Student: The target is a YqgE/AlgH family protein from Persicobacter, possibly just one domain of it: MDFLSFENTLKPQSGDLLLAVPYLGDEHFERSVVLLVDHSEEETIGFTLNKPSVLSLEDVVSFHASSISLPLFIGGPVQQDTLHIIHAKEDARSAKIEVNKQIYWCADYEGLLREIEVEQGMQEQVRFFLGYSGWGKGQLEAELEGNSWIICRNVTKEMIFNVAPENLWAHILTEMGGKYKMFANYPLDPRMN

The starting minibinder is: QIDLYLKLVKIMKNGNFDDELKKLMEELSKETGMSIEDAKKIVRLLVRRFRKENGKFIPPPFR

Predicted starting complex, target first:
Amino acid sequence: MDFLSFENTLKPQSGDLLLAVPYLGDEHFERSVVLLVDHSEEETIGFTLNKPSVLSLEDVVSFHASSISLPLFIGGPVQQDTLHIIHAKEDARSAKIEVNKQIYWCADYEGLLREIEVEQGMQEQVRFFLGYSGWGKGQLEAELEGNSWIICRNVTKEMIFNVAPENLWAHILTEMGGKYKMFANYPLDPRMN
Amino acid sequence: QIDLYLKLVKIMKNGNFDDELKKLMEELSKETGMSIEDAKKIVRLLVRRFRKENGKFIPPPFR
């Protein structure tokens, strides 16, 4: 498949999205979208953006805006008893690490929660995760060589935060255009289409 | 109930618990006949009890 070969030459970096390649002829596959928040030769850390938890934020932290039930996602299988936050608020006062030019990894969750409580609509640019996905040395590169992932680069806050999680995978592929649109229409179960 | 909470505590002490919480919700719904949404509400209340008794979820040290 020539339209996948372009993606196999990219080396992953922080701020990239990994999109699970659809498996033709297999009824068991997942349409996951993973944001890479840290990448080095020894370790890569990512958060799956579109896997809802059975829990909400108020179940795992004391949140002072008592009527707000904020969505919680499973970032990955590792350490699901830890809370991680990404956001697109460049002028946030809470400490943060730049993931890319528009996306930040929060370093001060209590500070960020206070900002969300006082700024109307800020929660729309924030996503909360339990746990993370990790790759050891060479592991992600081997998965890319095996065509398990499509890399999406130059990720914007609109690509992440302006799309419902259940639509995210297909939306990103459509935004990538060209041959990637073909994947966007691929059914989760081939028998259903 | 005491048995349900003890099951939940064992699940929550595993670092990869979300799938096991889903299974617990399904088991509770099946055993009692309640809807899955009602089972979810009960399990979520028990998670909040666990958090209160055992501490809060915390972010890992910044990398």

Tutor: All structures here are predicted, and every binding outcome is computed from them rather than measured.

Student: What does p.Lys22Glu do in the first round?

Tutor: Lys22, in the binder's second helix, rests against target Val54. The mutation is predicted to impair binding, so the starting design remains the reference. Glu22 still touches Val54, but binder Arg44 loses its hydrogen bond to target Ser56. Added negative charge may be unwelcome near this target loop, which leads into the acidic Glu58 and Asp59.

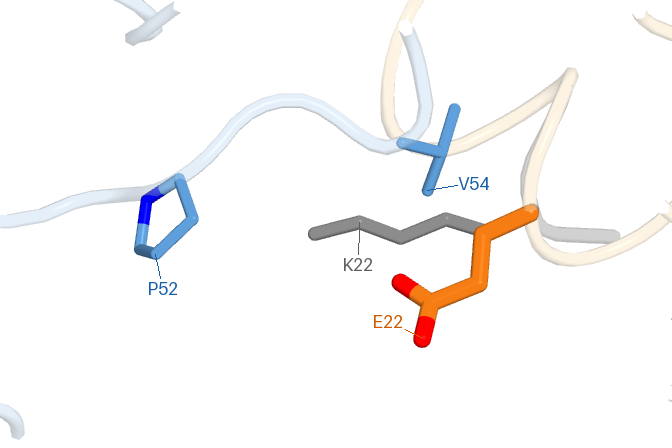
The p.Lys22Glu site, with the old side chain in gray, the new one in orange, and target Pro52 and Val54 in blue. Here and below, any dashes link polar atoms that lie close in one sampled model; the text follows the consensus of the predictions, so the two can differ.

Student: What about p.Phe57Asn?

Tutor: Phe57, in the binder's C-terminal loop, lies against target Val60 and Asp81. The predicted effect is strongly negative, and the mutation is dropped. Asn57 finds no lasting contact, and binder Arg51 loses hydrogen bonds to the backbone of target Glu58 and Val61. A small polar group probably cannot replace the ring's hydrophobic surface.

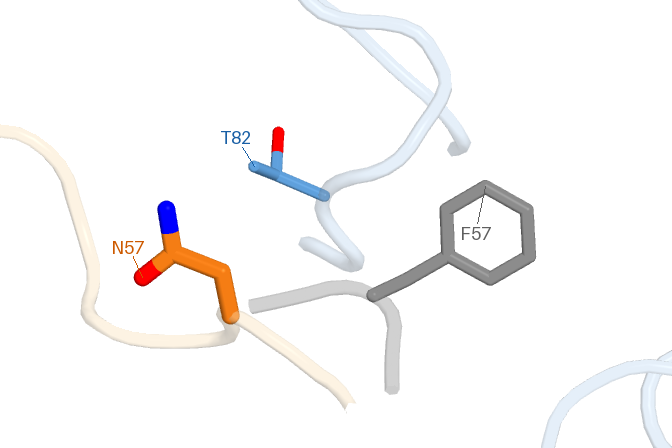
The p.Phe57Asn site near target Thr82, with the old binder overlaid on the new pose.

Student: And p.Arg44Tyr, in the binder's third helix?

Tutor: Arg44 forms salt bridges with target Glu58 and Asp59 and a hydrogen bond with Ser56. The variant scores far below the reference and is discarded. No reliable docking arrangement emerges, so its contacts are uncertain, but a neutral tyrosine presumably cannot satisfy that acidic patch.

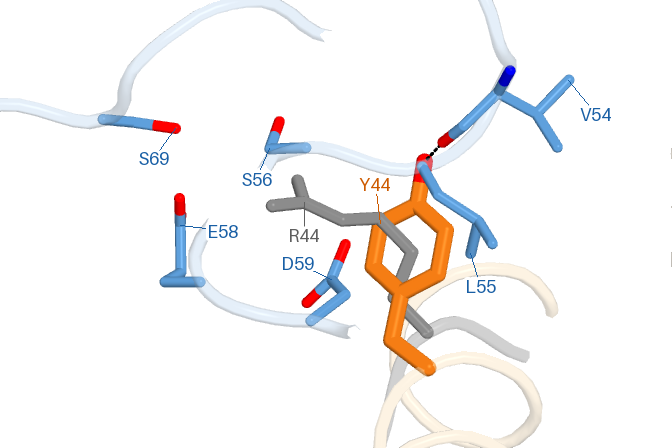
The p.Arg44Tyr site with target Val54, Leu55, Ser56, Glu58, Asp59 and Ser69.

Student: How does p.Arg51Pro fare?

Tutor: Arg51, in the same helix, hydrogen-bonds to the backbone of target Glu58, Asp59 and Val61 and leans on Val60 and Val61. This variant is predicted to bind much more weakly, so Arg51 stays. Pro51 has no consistent contact, and the binder shifts on the target. Proline donates no hydrogen bonds and may also distort the helix.

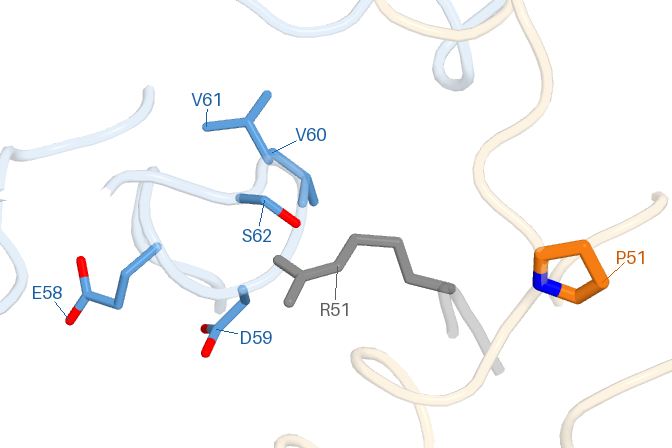
The p.Arg51Pro site beside target residues Glu58 through Ser62.

Student: What happens with p.Pro60Asn?

Tutor: Pro60, in the binder's C-terminal loop, only grazes target Leu83. The mutation is predicted to improve binding, and this design becomes the reference. Asn60 pairs its backbone with target Leu83, touches Trp105 and hydrogen-bonds to the backbone of Cys106. Binder Ile58 also gains backbone bonds to target Asp81 and Leu83. Removing proline frees a backbone NH and probably lets the loop lie along the target's strand, outweighing the bond lost between binder Arg44 and target Ser56 and the bridge lost between binder Arg48 and target Glu58.

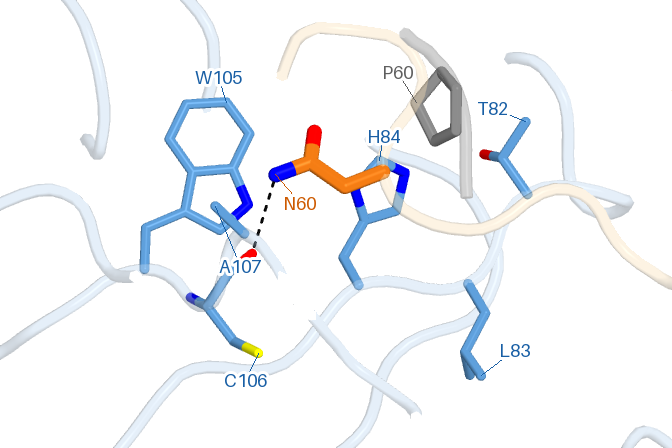
The p.Pro60Asn site with target Thr82 to His84 and Trp105 to Ala107.

Student: On that background, what does p.Phe57His do?

Tutor: Binder Phe57 now touches target Leu130 as well as Val60 and Asp81. The variant underperforms badly in silico and is set aside. His57 holds no stable contact, and binder Ile58 loses its backbone pairing. Since asparagine also scores poorly here, the position seems to need a large hydrophobic group, which a polar ring does not supply.

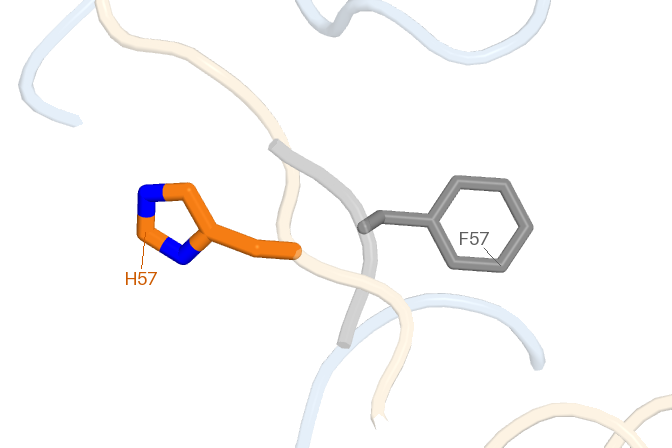
The p.Phe57His site, with the old binder overlaid on the new pose and no target residue near enough to draw.

Student: What about p.Asp18Glu, in the binder's second helix?

Tutor: Asp18 hydrogen-bonds to target Ser53 and the backbone of Val54, touches Ile74, and bonds through its own backbone to Gln80. The predicted effect is positive, so Glu18 joins Asn60 in the reference. Its partners are the same, so the contacts alone do not explain the gain. The longer side chain may reach them more comfortably, and glutamate generally suits helices better.

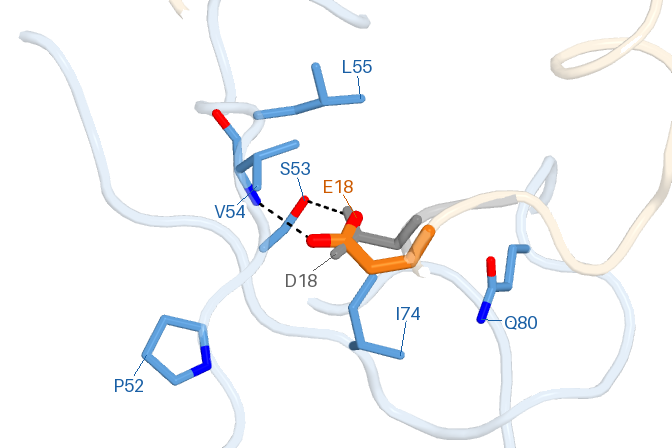
The p.Asp18Glu site with target Pro52 to Leu55, Ile74 and Gln80.

Student: And p.Pro59Lys?

Tutor: Binder Pro59 sits against target Tyr109. The variant is predicted to bind more tightly, and Lys59 is carried forward. It makes backbone hydrogen bonds with target Asp81 and Leu83, plus a salt bridge with Asp81. The loop resettles, with binder Ile58 packing on target Val60 and Asp81 while binder Phe57 leaves Asp81 and Leu130. Both the freed backbone NH and the positive charge could contribute.

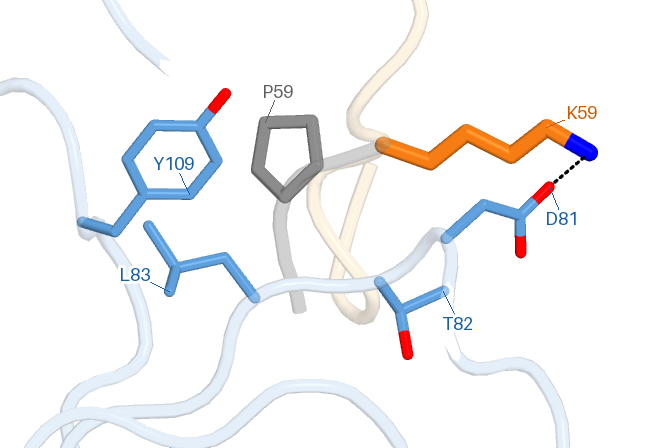
The p.Pro59Lys site with target Asp81, Thr82, Leu83 and Tyr109.

Student: What comes of p.Gly15Ser?

Tutor: Gly15, in the loop before the binder's second helix, makes a backbone hydrogen bond with target Gln80. Predicted binding is essentially unchanged, so the reference keeps glycine. Ser15 makes the same bond, which probably depends little on the side chain.

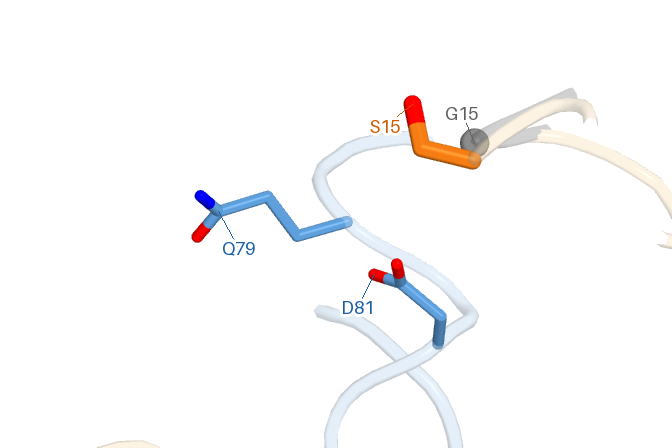
The p.Gly15Ser site with target Gln79 and Asp81.

Student: And p.Gly15Asn, at the same position?

Tutor: Again starting from glycine and its bond to target Gln80, the variant scores level with the reference and is not kept. Asn15 preserves that bond and also touches target Gln79, a contact that apparently adds little.

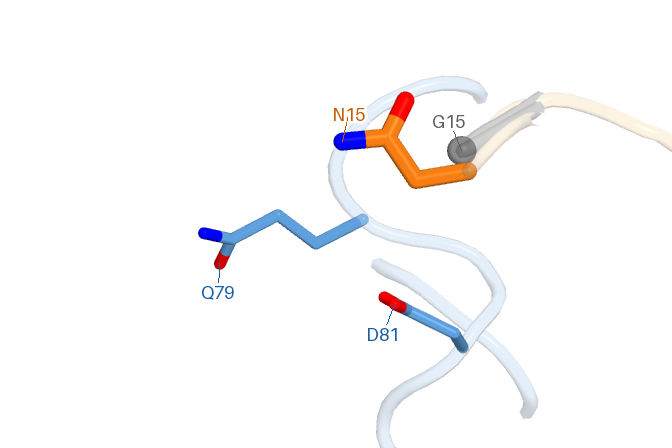
The p.Gly15Asn site with target Gln79 and Asp81.

Student: Next door, what does p.Asn16Val do?

Tutor: Binder Asn16 packs against target Pro77 and Gln80 and hydrogen-bonds to the latter. The predicted effect is neutral, and the reference stands. Val16 only brushes those residues, suggesting that the asparagine's hydrogen bond is dispensable.

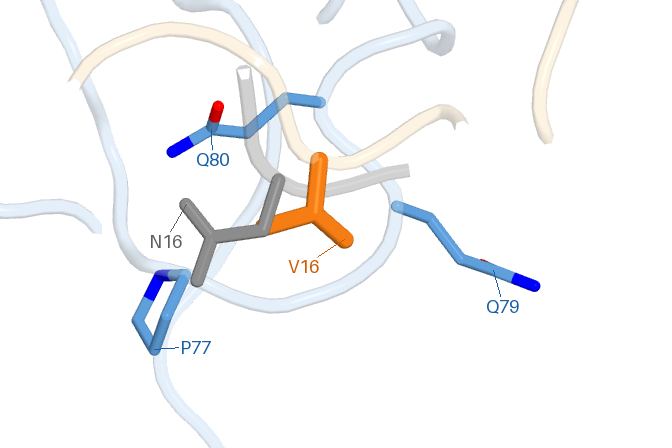
The p.Asn16Val site with target Pro77, Gln79 and Gln80.

Student: How about p.Lys22Arg?

Tutor: Binder Lys22 still lies on target Val54. The variant performs about equally in silico, so lysine stays. Arg22 keeps the packing and adds a hydrogen bond to the backbone of target Pro52. That bond may gain little over bonding to water.

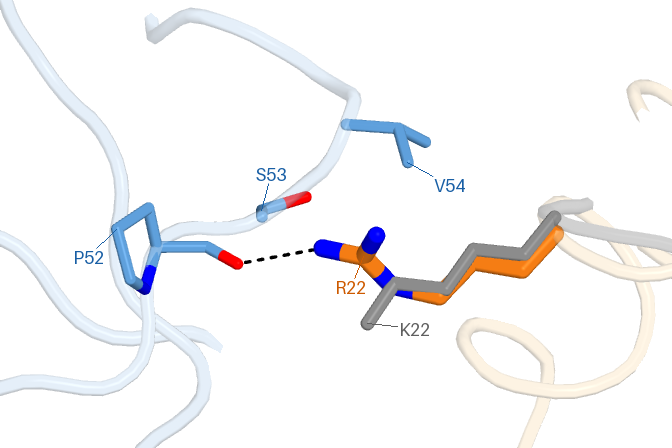
The p.Lys22Arg site with target Pro52, Ser53 and Val54.

Student: What happens with p.Asn16Ser?

Tutor: This replaces the binder asparagine that contacts target Pro77 and Gln80. Binding is predicted to stay about the same, and the mutation is not retained. Ser16 bonds to the backbone of Pro77 instead. Taken with valine, this suggests a tolerant position.

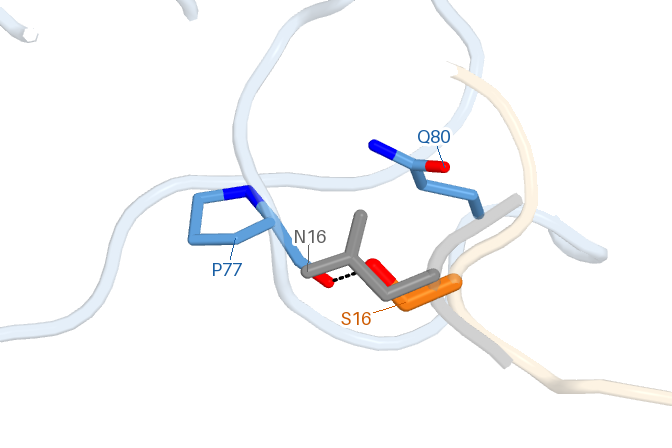
The p.Asn16Ser site with target Pro77 and Gln80.

Student: And p.Lys56Arg?

Tutor: Lys56, in the binder's C-terminal loop, forms a salt bridge with target Glu110. The variant scores on a par with the reference, which is unchanged. Arg56 makes the same bridge, so either positive side chain seems to serve.

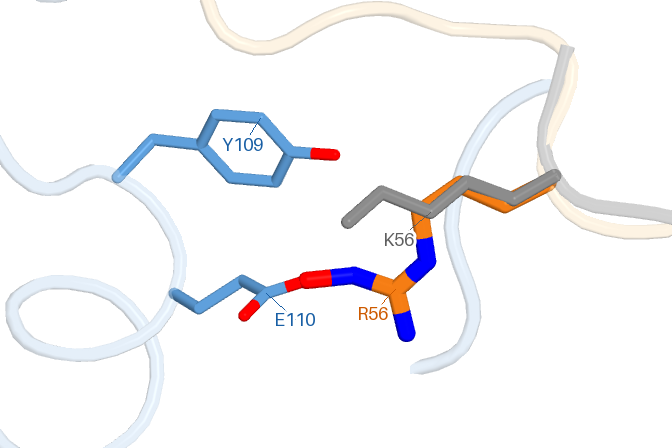
The p.Lys56Arg site with target Tyr109 and Glu110.

Student: What does p.Lys22Ser do?

Tutor: It shortens the binder side chain resting on target Val54. No real change in binding is predicted, and Lys22 remains. Ser22 hardly reaches Val54, so neither that packing nor a positive charge seems necessary. Of the replacements tried here, only glutamate scores lower, which fits a penalty for negative charge.

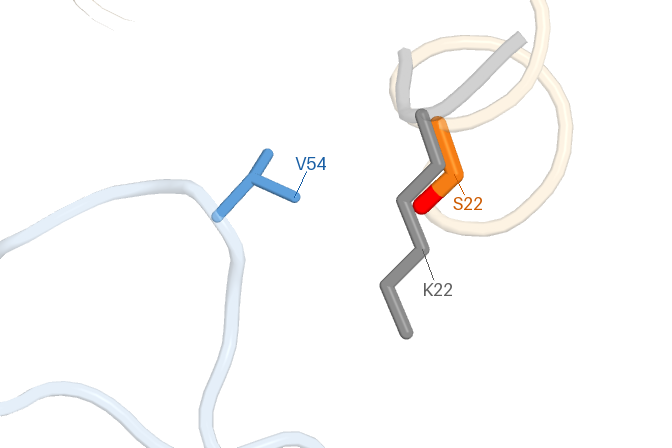
The p.Lys22Ser site with target Val54.

Student: Which design comes out best overall?

Tutor: The one carrying p.Asp18Glu, p.Pro59Lys and p.Pro60Asn, which has a confidently modelled interface and is predicted to bind far more tightly than the start: QIDLYLKLVKIMKNGNFEDELKKLMEELSKETGMSIEDAKKIVRLLVRRFRKENGKFIKNPFR

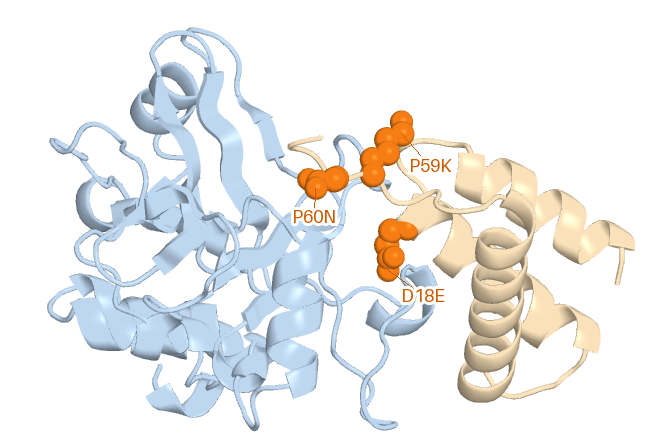
The final complex, with the target in pale blue, the binder in pale orange and the mutated side chains as orange spheres.

Student: What does this target want from a binder?

Tutor: The predictions favor arginines at binder positions 44 and 51, the first facing target Glu58 and Asp59, the second bonding to the nearby backbone. They favor glutamate at 18, reaching target Ser53 and Val54, and hydrophobic phenylalanine at 57, against target Val60. At 59 and 60 they prefer lysine and asparagine to proline: in the final model, Lys59 pairs with target Asp81 and Leu83, while Asn60 has moved onto target Tyr109.

Binder Phe17, Leu21, Val47, Ile58 and Phe62 supply further packing, though their importance is untested. Positions 15 and 16 tolerate the small substitutions tried, and 56 accepts either lysine or arginine. The predictions argue against glutamate at 22, polar replacements at 57, and giving up the arginine at 44 or 51.